The starting design was an 84-residue helical minibinder set against RusA, a crossover junction endodeoxyribonuclease from Bacillota.

Target sequence: MKCIGTSEEEYNTVRQKKRATLVIYRTLSGLNEYTKACRSNKFVGAKMKKTTEDIITWHIMQQKLGHFEGKIKLAFRWYEPNRKRDLDNICFAKKFILDALVSSGTIEADSWRCVVGFTDNFFVDNDNPRIEVDIYEQ

Starting binder: GKEEIKKLFIELFKKILKKFKKIVKEKDIKDEKVLRAAFAYVSEDALEEIANEKGFDEDQTDFFYDIFYEFYDEILEKALAAVQ

Computed backbone of the complex, before any changes:
Amino acid sequence: MKCIGTSEEEYNTVRQKKRATLVIYRTLSGLNEYTKACRSNKFVGAKMKKTTEDIITWHIMQQKLGHFEGKIKLAFRWYEPNRKRDLDNICFAKKFILDALVSSGTIEADSWRCVVGFTDNFFVDNDNPRIEVDIYEQ
Amino acid sequence: GKEEIKKLFIELFKKILKKFKKIVKEKDIKDEKVLRAAFAYVSEDALEEIANEKGFDEDQTDFFYDIFYEFYDEILEKALAAVQ
């Protein structure tokens, strides 16, 4: 009875230990931008998606994130230059980030086997728009 | 018109190529996967700079980006040839 044999606080503390932070030094296209590109034609939308994933891959490579084989949780912090975009539009880009984490080999998959949860928090930083992704290994 | 768009994309390609050559040299990039990732990064940086310099509104920016994505593979191929 491992969980009963240790305090819940100790168990939760161990399970929430941060292993890495990915920083993407820009905002990313959200749902509205992606949907508009797809309506232009499917080639434009597909290329936008691939290009966005390659930009994220660049950041992953430069920051040498490594590889996580266990289950992970992610904490997303979205720093927008202003309040013009709705929150659900902004965090749609999580799909591109997860896809890039898989395609770069940083994580095994973005399914329930590997990604067991995430949080989103939103901020305004007009001088340094960016996305911070804390990775917690379970 | 067509003349203005052509002129804009000549300017864009020159800016992309300058940034790409610089980062490839600075990071000693040889691997094609890394080259493609670097290209994506610098090309969106160049797009943003030009849109800001020209004072594009949202519709003009969307149009500019749509054309870039339509010709992405062609621009990438030319940039890769220039550094290899």
């Amino acid at each position: 009875m491992k969980c009963i044999g240790t305090s819940e606080e100790e168990y939760n503390t161990v399970r929430q230990k941060k292993r890495a932070t990915l920083v993407i030094y820009r905002t990313l296209s959200g749902l509205n931008e992606y949907t508009k590109a797809c309506r232009s034609n499917k080639f434009v939308g597909a290329k936008m998606k691939k290009t966005t994933e390659d930009i994220i891959t660049w950041h992953i490579m430069q920051q040498k994130l490594g590889h996580f084989e266990g289950k992970i949780k992610l904490a997303f912090r979205w720093y927008e230059p202003n309040r013009k975009r709705d929150l659900d539009n902004i965090c749609f880009a999580k799909k591109f980030i997860l896809d890039a984490l898989v395609s770069s080999g940083t994580i095994e998959a973005d399914s329930w086997r590997c990604v067991v949860g995430f949080t989103d928090n939103f901020f305004v930083d007009n001088d340094n728009p960016r996305i911070e992704v804390d990775i917690y290994e379970q | 018109g067509k003349e203005e768009i052509k002129k804009l994309f000549i300017e864009l390609f020159k800016k992309i190529l300058k940034k790409f050559k610089k980062i490839v040299k600075e990071k000693d990039i040889k691997d094609e996967k890394v080259l493609r990732a670097a290209f994506a990064y610098v090309s969106e940086d160049a797009l943003e700079e030009i849109a800001n310099e020209k004072g594009f509104d949202e519709d003009q920016t969307d149009f500019f980006y749509d054309i870039f994505y339509e010709f992405y593979d062609e621009i990438l191929e030319k940039a890769l040839a220039a550094v290899q």

All structures and binding outcomes here were computed, and none was measured.

The binder's first two helices and their connecting loop gathered around target Trp58, touching it through Ile23, Ile29, Ala37, Ala38 and Tyr41. Farther along helix 2, Glu44 formed a salt bridge with target Arg26. Helix 3 laid Tyr69 across target Val44, Lys47, Met48 and Thr51, while its Asp62 and Asp73 paired with target Lys36 and Lys47, respectively.

The first design, Glu44Trp/Asp73Trp, was predicted to bind far more weakly than the start. Binder Trp44 lay against target Arg26, Thr51 and Ile55, and Trp73 against target Lys47 and Lys50. Both salt bridges were gone, and the bulky, neutral rings apparently made poor substitutes.

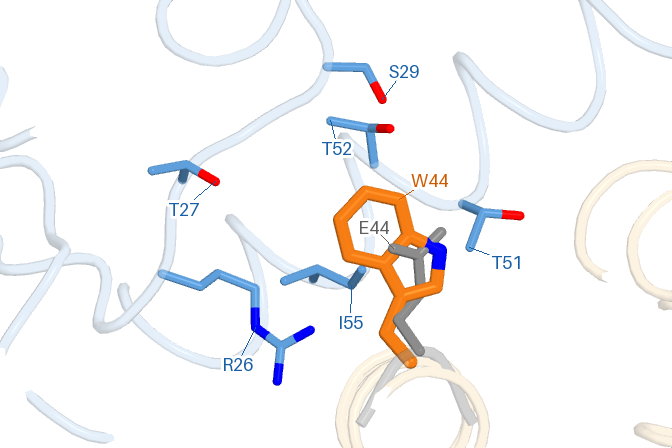
Glu44Trp near target Arg26, Thr51 and Ile55, with the old side chain gray, the new one orange and target residues blue. These views use one predicted model apiece and draw its polar contacts as dashes; the text goes by what most predictions agree on, which may be fewer bonds.

Glu44Asp/Asp73Phe also gave much weaker predicted binding than the start. The shorter Asp44 still paired with target Arg26, whereas Phe73 could only rest against target Lys47. That cast suspicion on losing the charge at binder position 73, although neither mutation was tested alone.

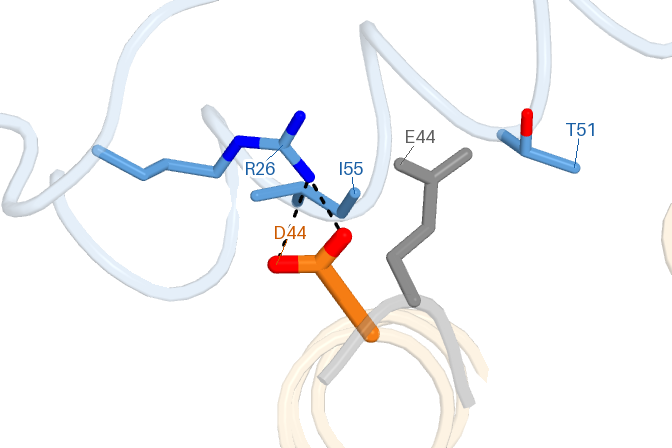
Glu44Asp beside target Arg26, Thr51 and Ile55.

With Glu26Ala/Glu70Leu, the binder was predicted to bind more tightly, making this the running best. Position 26 in helix 1 had no consistent target contact before or after. On helix 3, Glu70 had only grazed target Phe43 and Val44, while Leu70 settled against that valine. Matching a nonpolar side chain to a nonpolar patch was the likelier source of the gain.

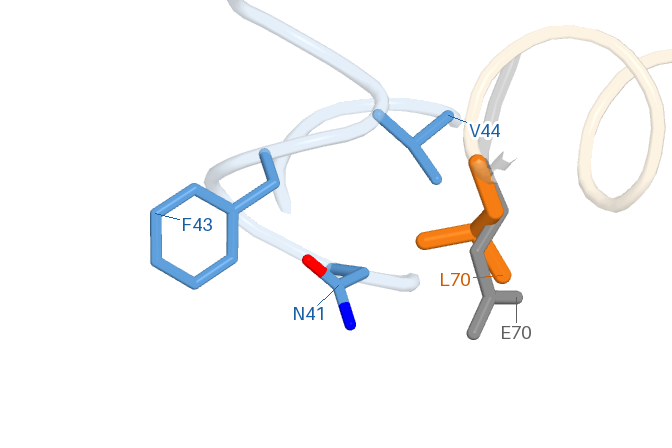
Glu70Leu with target Asn41, Phe43 and Val44.

Lys27Thr/Lys33Ser/Ala38Trp was predicted to bind far more weakly than the running best, and it could not be placed reliably on the target. Previously, binder Lys27 had touched target Trp58 and hydrogen-bonded to Gln62, Lys33 had met target Met61, and Ala38 had sat against target Trp58. A tryptophan may simply not have fitted in the alanine's space.

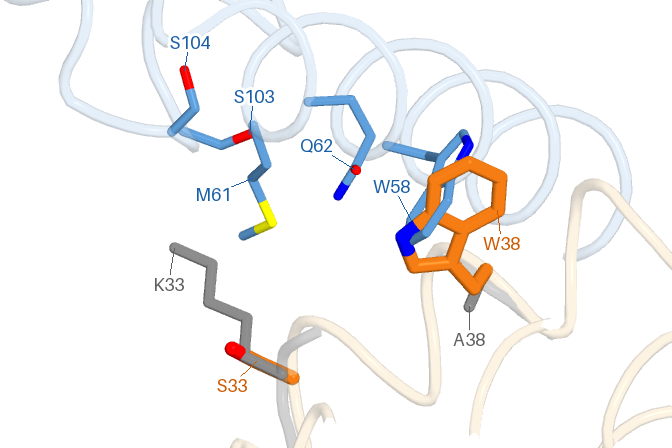
Ala38Trp and Lys33Ser, overlaid on the earlier design's pose, near target Trp58, Met61 and Gln62.

Predicted binding weakened with Ile23Leu/Lys33Glu/Tyr41Asn. Binder Leu23 and Glu33 preserved the contacts with target Trp58 and Met61, respectively. Asn41 still reached target Trp58 but lacked the tyrosine's contact with His59, suggesting that a small polar group covered this aromatic surface poorly.

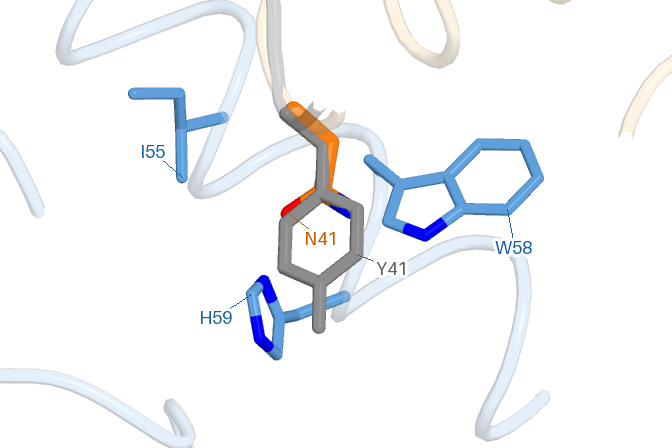
Tyr41Asn alongside target Ile55, Trp58 and His59.

Ala38Pro/Ala40His was expected to bind much more weakly, and no dependable bound arrangement emerged. The two binder alanines had rested on target Trp58 and Asp54, respectively. Proline, which lacks a backbone hydrogen-bond donor, could have distorted helix 2, and histidine could have crowded a close approach to the target.

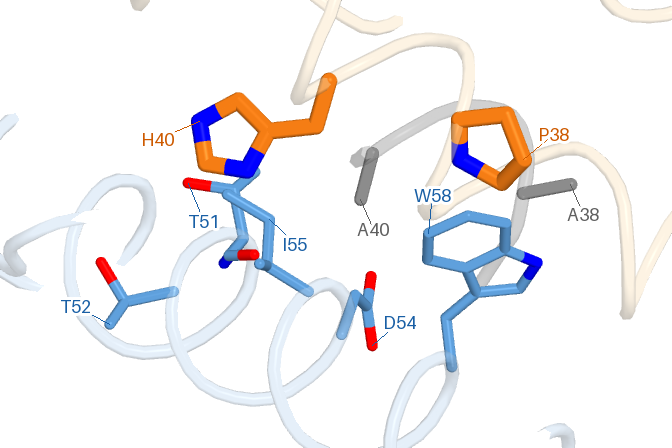
Ala38Pro and Ala40His with target Asp54, Ile55 and Trp58.

The design carrying Tyr41Leu/Tyr72Ile was predicted to bind more tightly and became the running best. Binder Leu41 stayed on target Trp58 while giving up His59, and Ile72 kept the tyrosine's contacts with target Lys47 and Thr51. Binder Asp66 also gained contact with target Val44. Aliphatic side chains seemed sufficient at both mutated sites, though the contacts did not clearly explain the improvement.

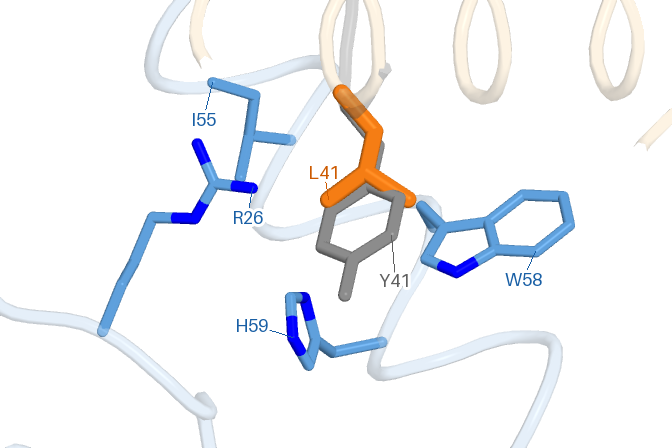
Tyr41Leu among target Arg26, Ile55, Trp58 and His59.

For Lys33Leu/Ala38Asn/Leu41Val, the prediction was far weaker binding. Locally things looked reasonable: Leu33 met target Met61, Asn38 hydrogen-bonded to target Trp58, and Val41 touched target Ile55 and Trp58. However, binder Ile23, Lys27 and Ile29 all lost hold of that tryptophan. The larger residue at position 38 may have pried the cluster apart, at a cost the new hydrogen bond could not repay.

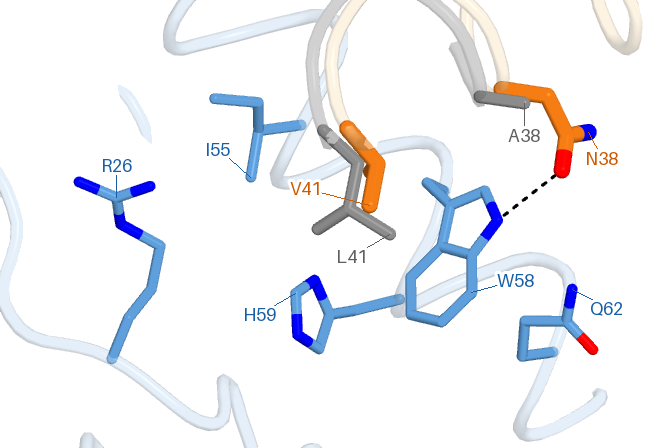
Leu41Val and Ala38Asn near target Ile55, Trp58 and His59.

Glu44His/Tyr69Trp was predicted to bind more weakly than the running best. Binder His44 retained target Ile55 but lost Thr51 and the salt bridge to Arg26. Trp69 still covered target Val44, Lys47 and Met48, yet it too missed Thr51. The larger ring thus reached no new partner, and either mutation could have caused the decline.

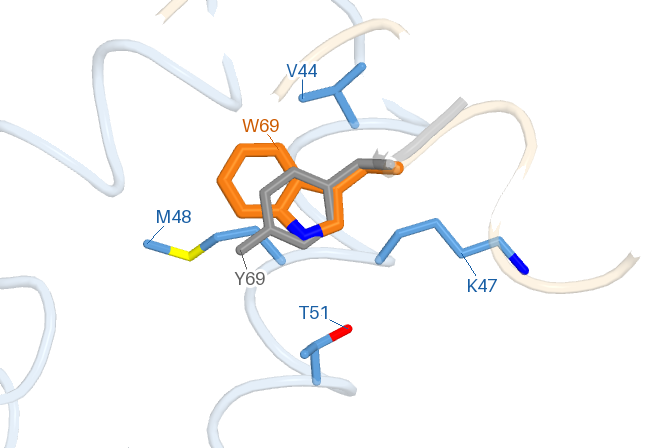
Tyr69Trp with target Val44, Lys47, Met48 and Thr51.

Lys33Arg/Phe63Thr/Asp66Ala left predicted binding about the same and was not kept. Binder position 33 only skimmed the target with either side chain, and position 63 made no lasting contact. Ala66 lost a hydrogen bond to target Ser40 but stayed against Val44. That bond was perhaps dispensable, or was offset by new contacts between the binder's Leu41 backbone and target Arg26, and between binder Asp62 and target Lys36.

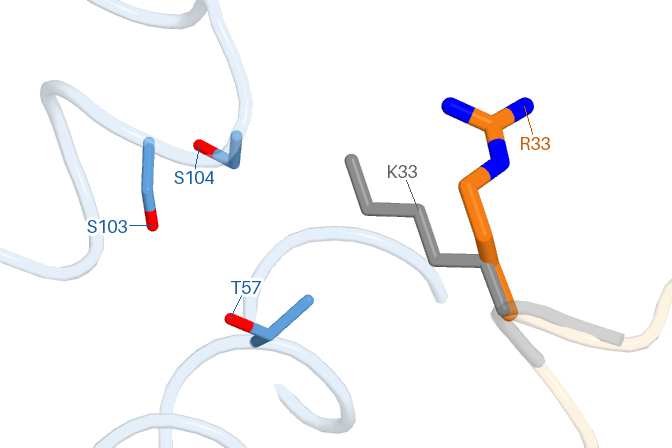
Lys33Arg near target Thr57, Ser103 and Ser104.

A large drop in predicted binding followed Val34Trp/Ala37Phe/Asp73Leu, leaving the binder without a credible placement. Binder Val34 had touched target Trp58 and Met61, and Ala37 had also adjoined Trp58. Adding two aromatic rings there may have overfilled the site, while Leu73 removed the charge that had paired with target Lys47.

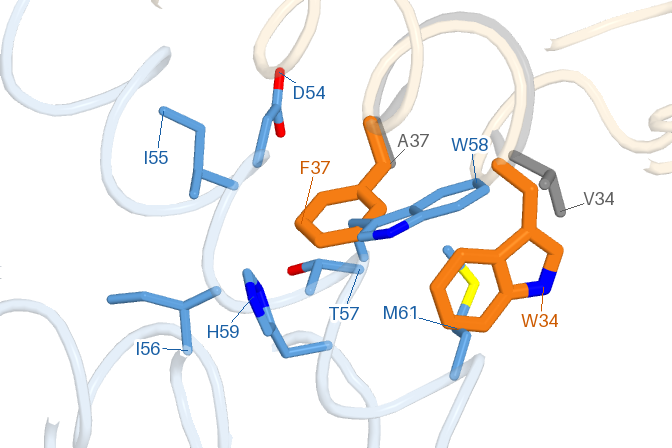
Ala37Phe and Val34Trp, superimposed on the earlier design's pose, around target Thr57, Trp58 and Met61.

Ala37Leu/Glu44Val/Asp45Asn was predicted to bind more tightly, and all three mutations were carried forward. Where Ala37 had touched only target Trp58, Leu37 also reached Asp54, Thr57 and Met61. Binder Val44 stayed on target Ile55. Both replaced acids had formed salt bridges with target Arg26, but Asn45 now hydrogen-bonded to it and binder Glu48 supplied a new salt bridge. The gain plausibly came from broader packing while the arginine kept polar partners.

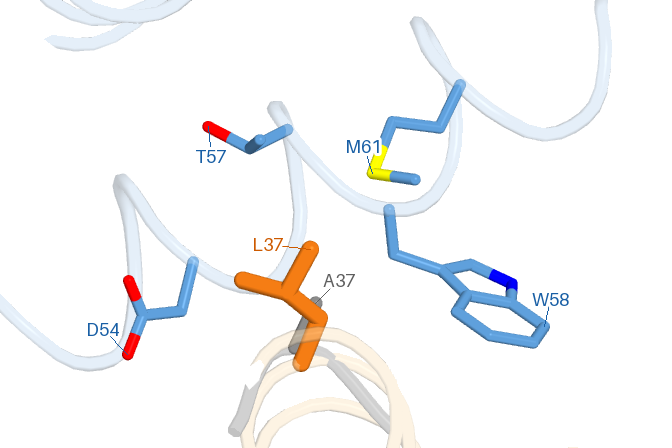
Ala37Leu among target Asp54, Thr57, Trp58 and Met61.

Ile29Val/Asp66Ala made little difference to predicted binding, so the running best stood. In the binder's loop, the shorter Val29 still reached target Trp58. Ala66 again kept target Val44 while losing the bond to Ser40, further suggesting that this bond contributed little.

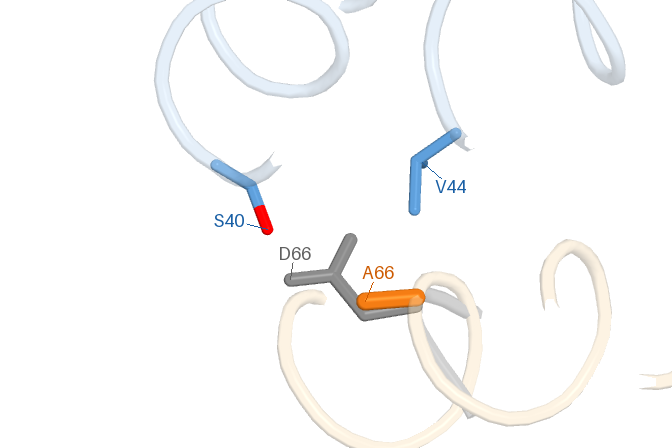
Asp66Ala beside target Ser40 and Val44.

With Ile23Val/Leu41Tyr, predicted affinity was essentially unchanged, and neither mutation was adopted. Binder Val23 remained on target Trp58. Tyr41 kept the leucine's contacts with target Ile55, Trp58 and His59, adding Arg26 and a hydrogen bond to the backbone of target Tyr25. The extra contacts brought no evident benefit, so either residue seemed adequate in this setting.

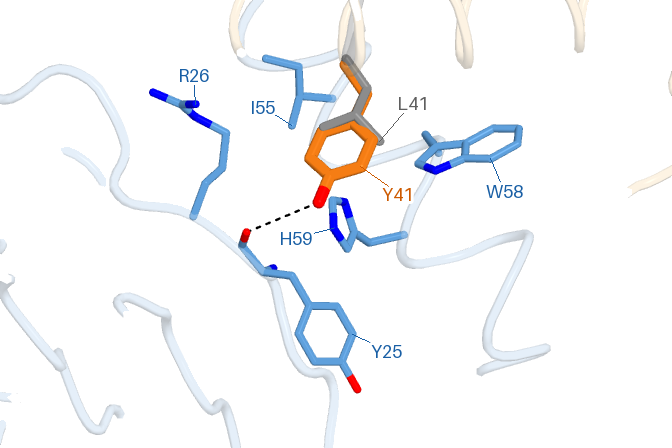
Leu41Tyr with target Tyr25, Arg26, Ile55, Trp58 and His59.

Ile23Leu/Leu47Ala/Asp66Ser was expected to bind about as tightly as the running best, which it did not replace. Binder Leu23 maintained contact with target Trp58, and position 47 had no regular target partner. Ser66 kept the hydrogen bond to target Ser40 but no longer touched Val44, consistent with a tolerant position.

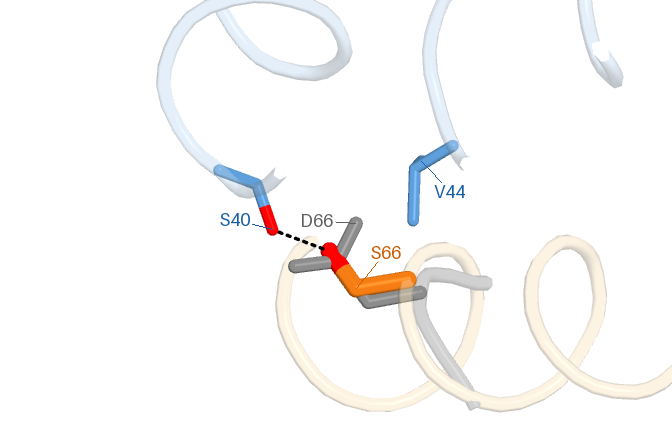
Asp66Ser next to target Ser40 and Val44.

Lys27Val/Val44Trp/Asp73Gln was predicted to bind far more weakly, with no trustworthy model of the complex. The replaced binder residues had contacted target Trp58, Ile55 and Lys47, respectively. Excess bulk at position 44 and the missing charge at 73 were both plausible causes, echoing the first design.

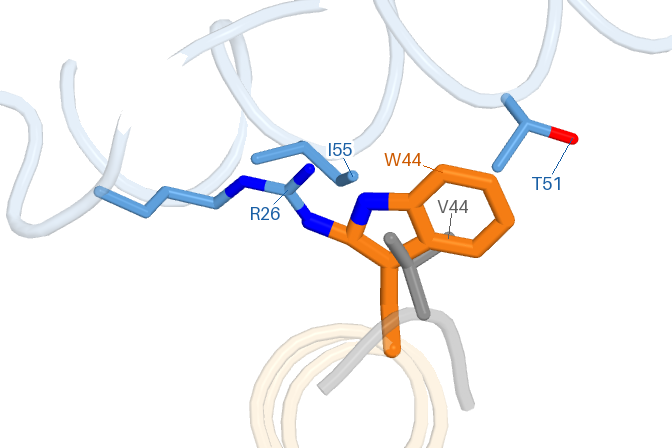
Val44Trp near target Arg26, Thr51 and Ile55.

The best design overall carried Glu26Ala/Ala37Leu/Tyr41Leu/Glu44Val/Asp45Asn/Glu70Leu/Tyr72Ile. It was predicted to bind far more tightly than the start, and its interface was modelled with confidence.

Final binder: GKEEIKKLFIELFKKILKKFKKIVKAKDIKDEKVLRLAFALVSVNALEEIANEKGFDEDQTDFFYDIFYLFIDEILEKALAAVQ

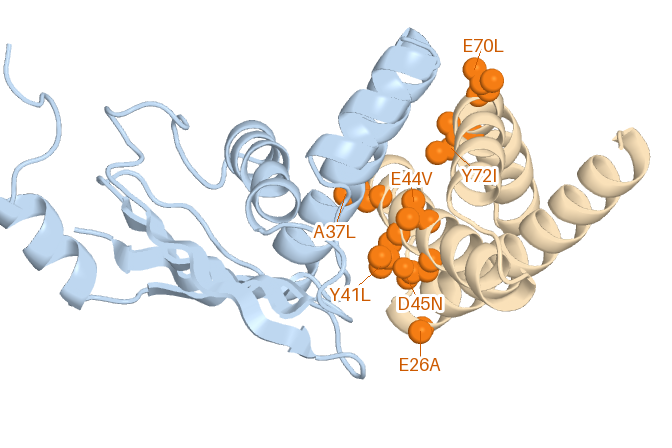
The whole final complex, with the target pale blue, the binder pale orange and side chains that differ from the start as orange spheres.

Taken together, the predictions favored a snug, mostly nonpolar enclosure for target Trp58. That meant aliphatic residues at binder positions 23, 29 and 34, leucine at 37, alanine at 38, and leucine or tyrosine at 41. Nearby, they favored Ala40 against target Asp54 and a compact Val44 against target Ile55, with binder Asn45 and Glu48 serving target Arg26.

On helix 3, the preferred arrangement had Tyr69, Leu70 and Ile72 covering the target stretch from Val44 to Thr51. Binder Asp73 paired with target Lys47, and Glu58 and Asp62 with target Lys36, while position 66 accepted aspartate, alanine or serine.

The predictions argued against replacing binder Ala38, shrinking position 41 to asparagine or valine, putting aromatic rings at 44 or at both 34 and 37, and removing the acid at 73. Since every design changed several residues at once, these preferences were inferred from combinations, with the most repeated support for keeping Ala38 and Asp73.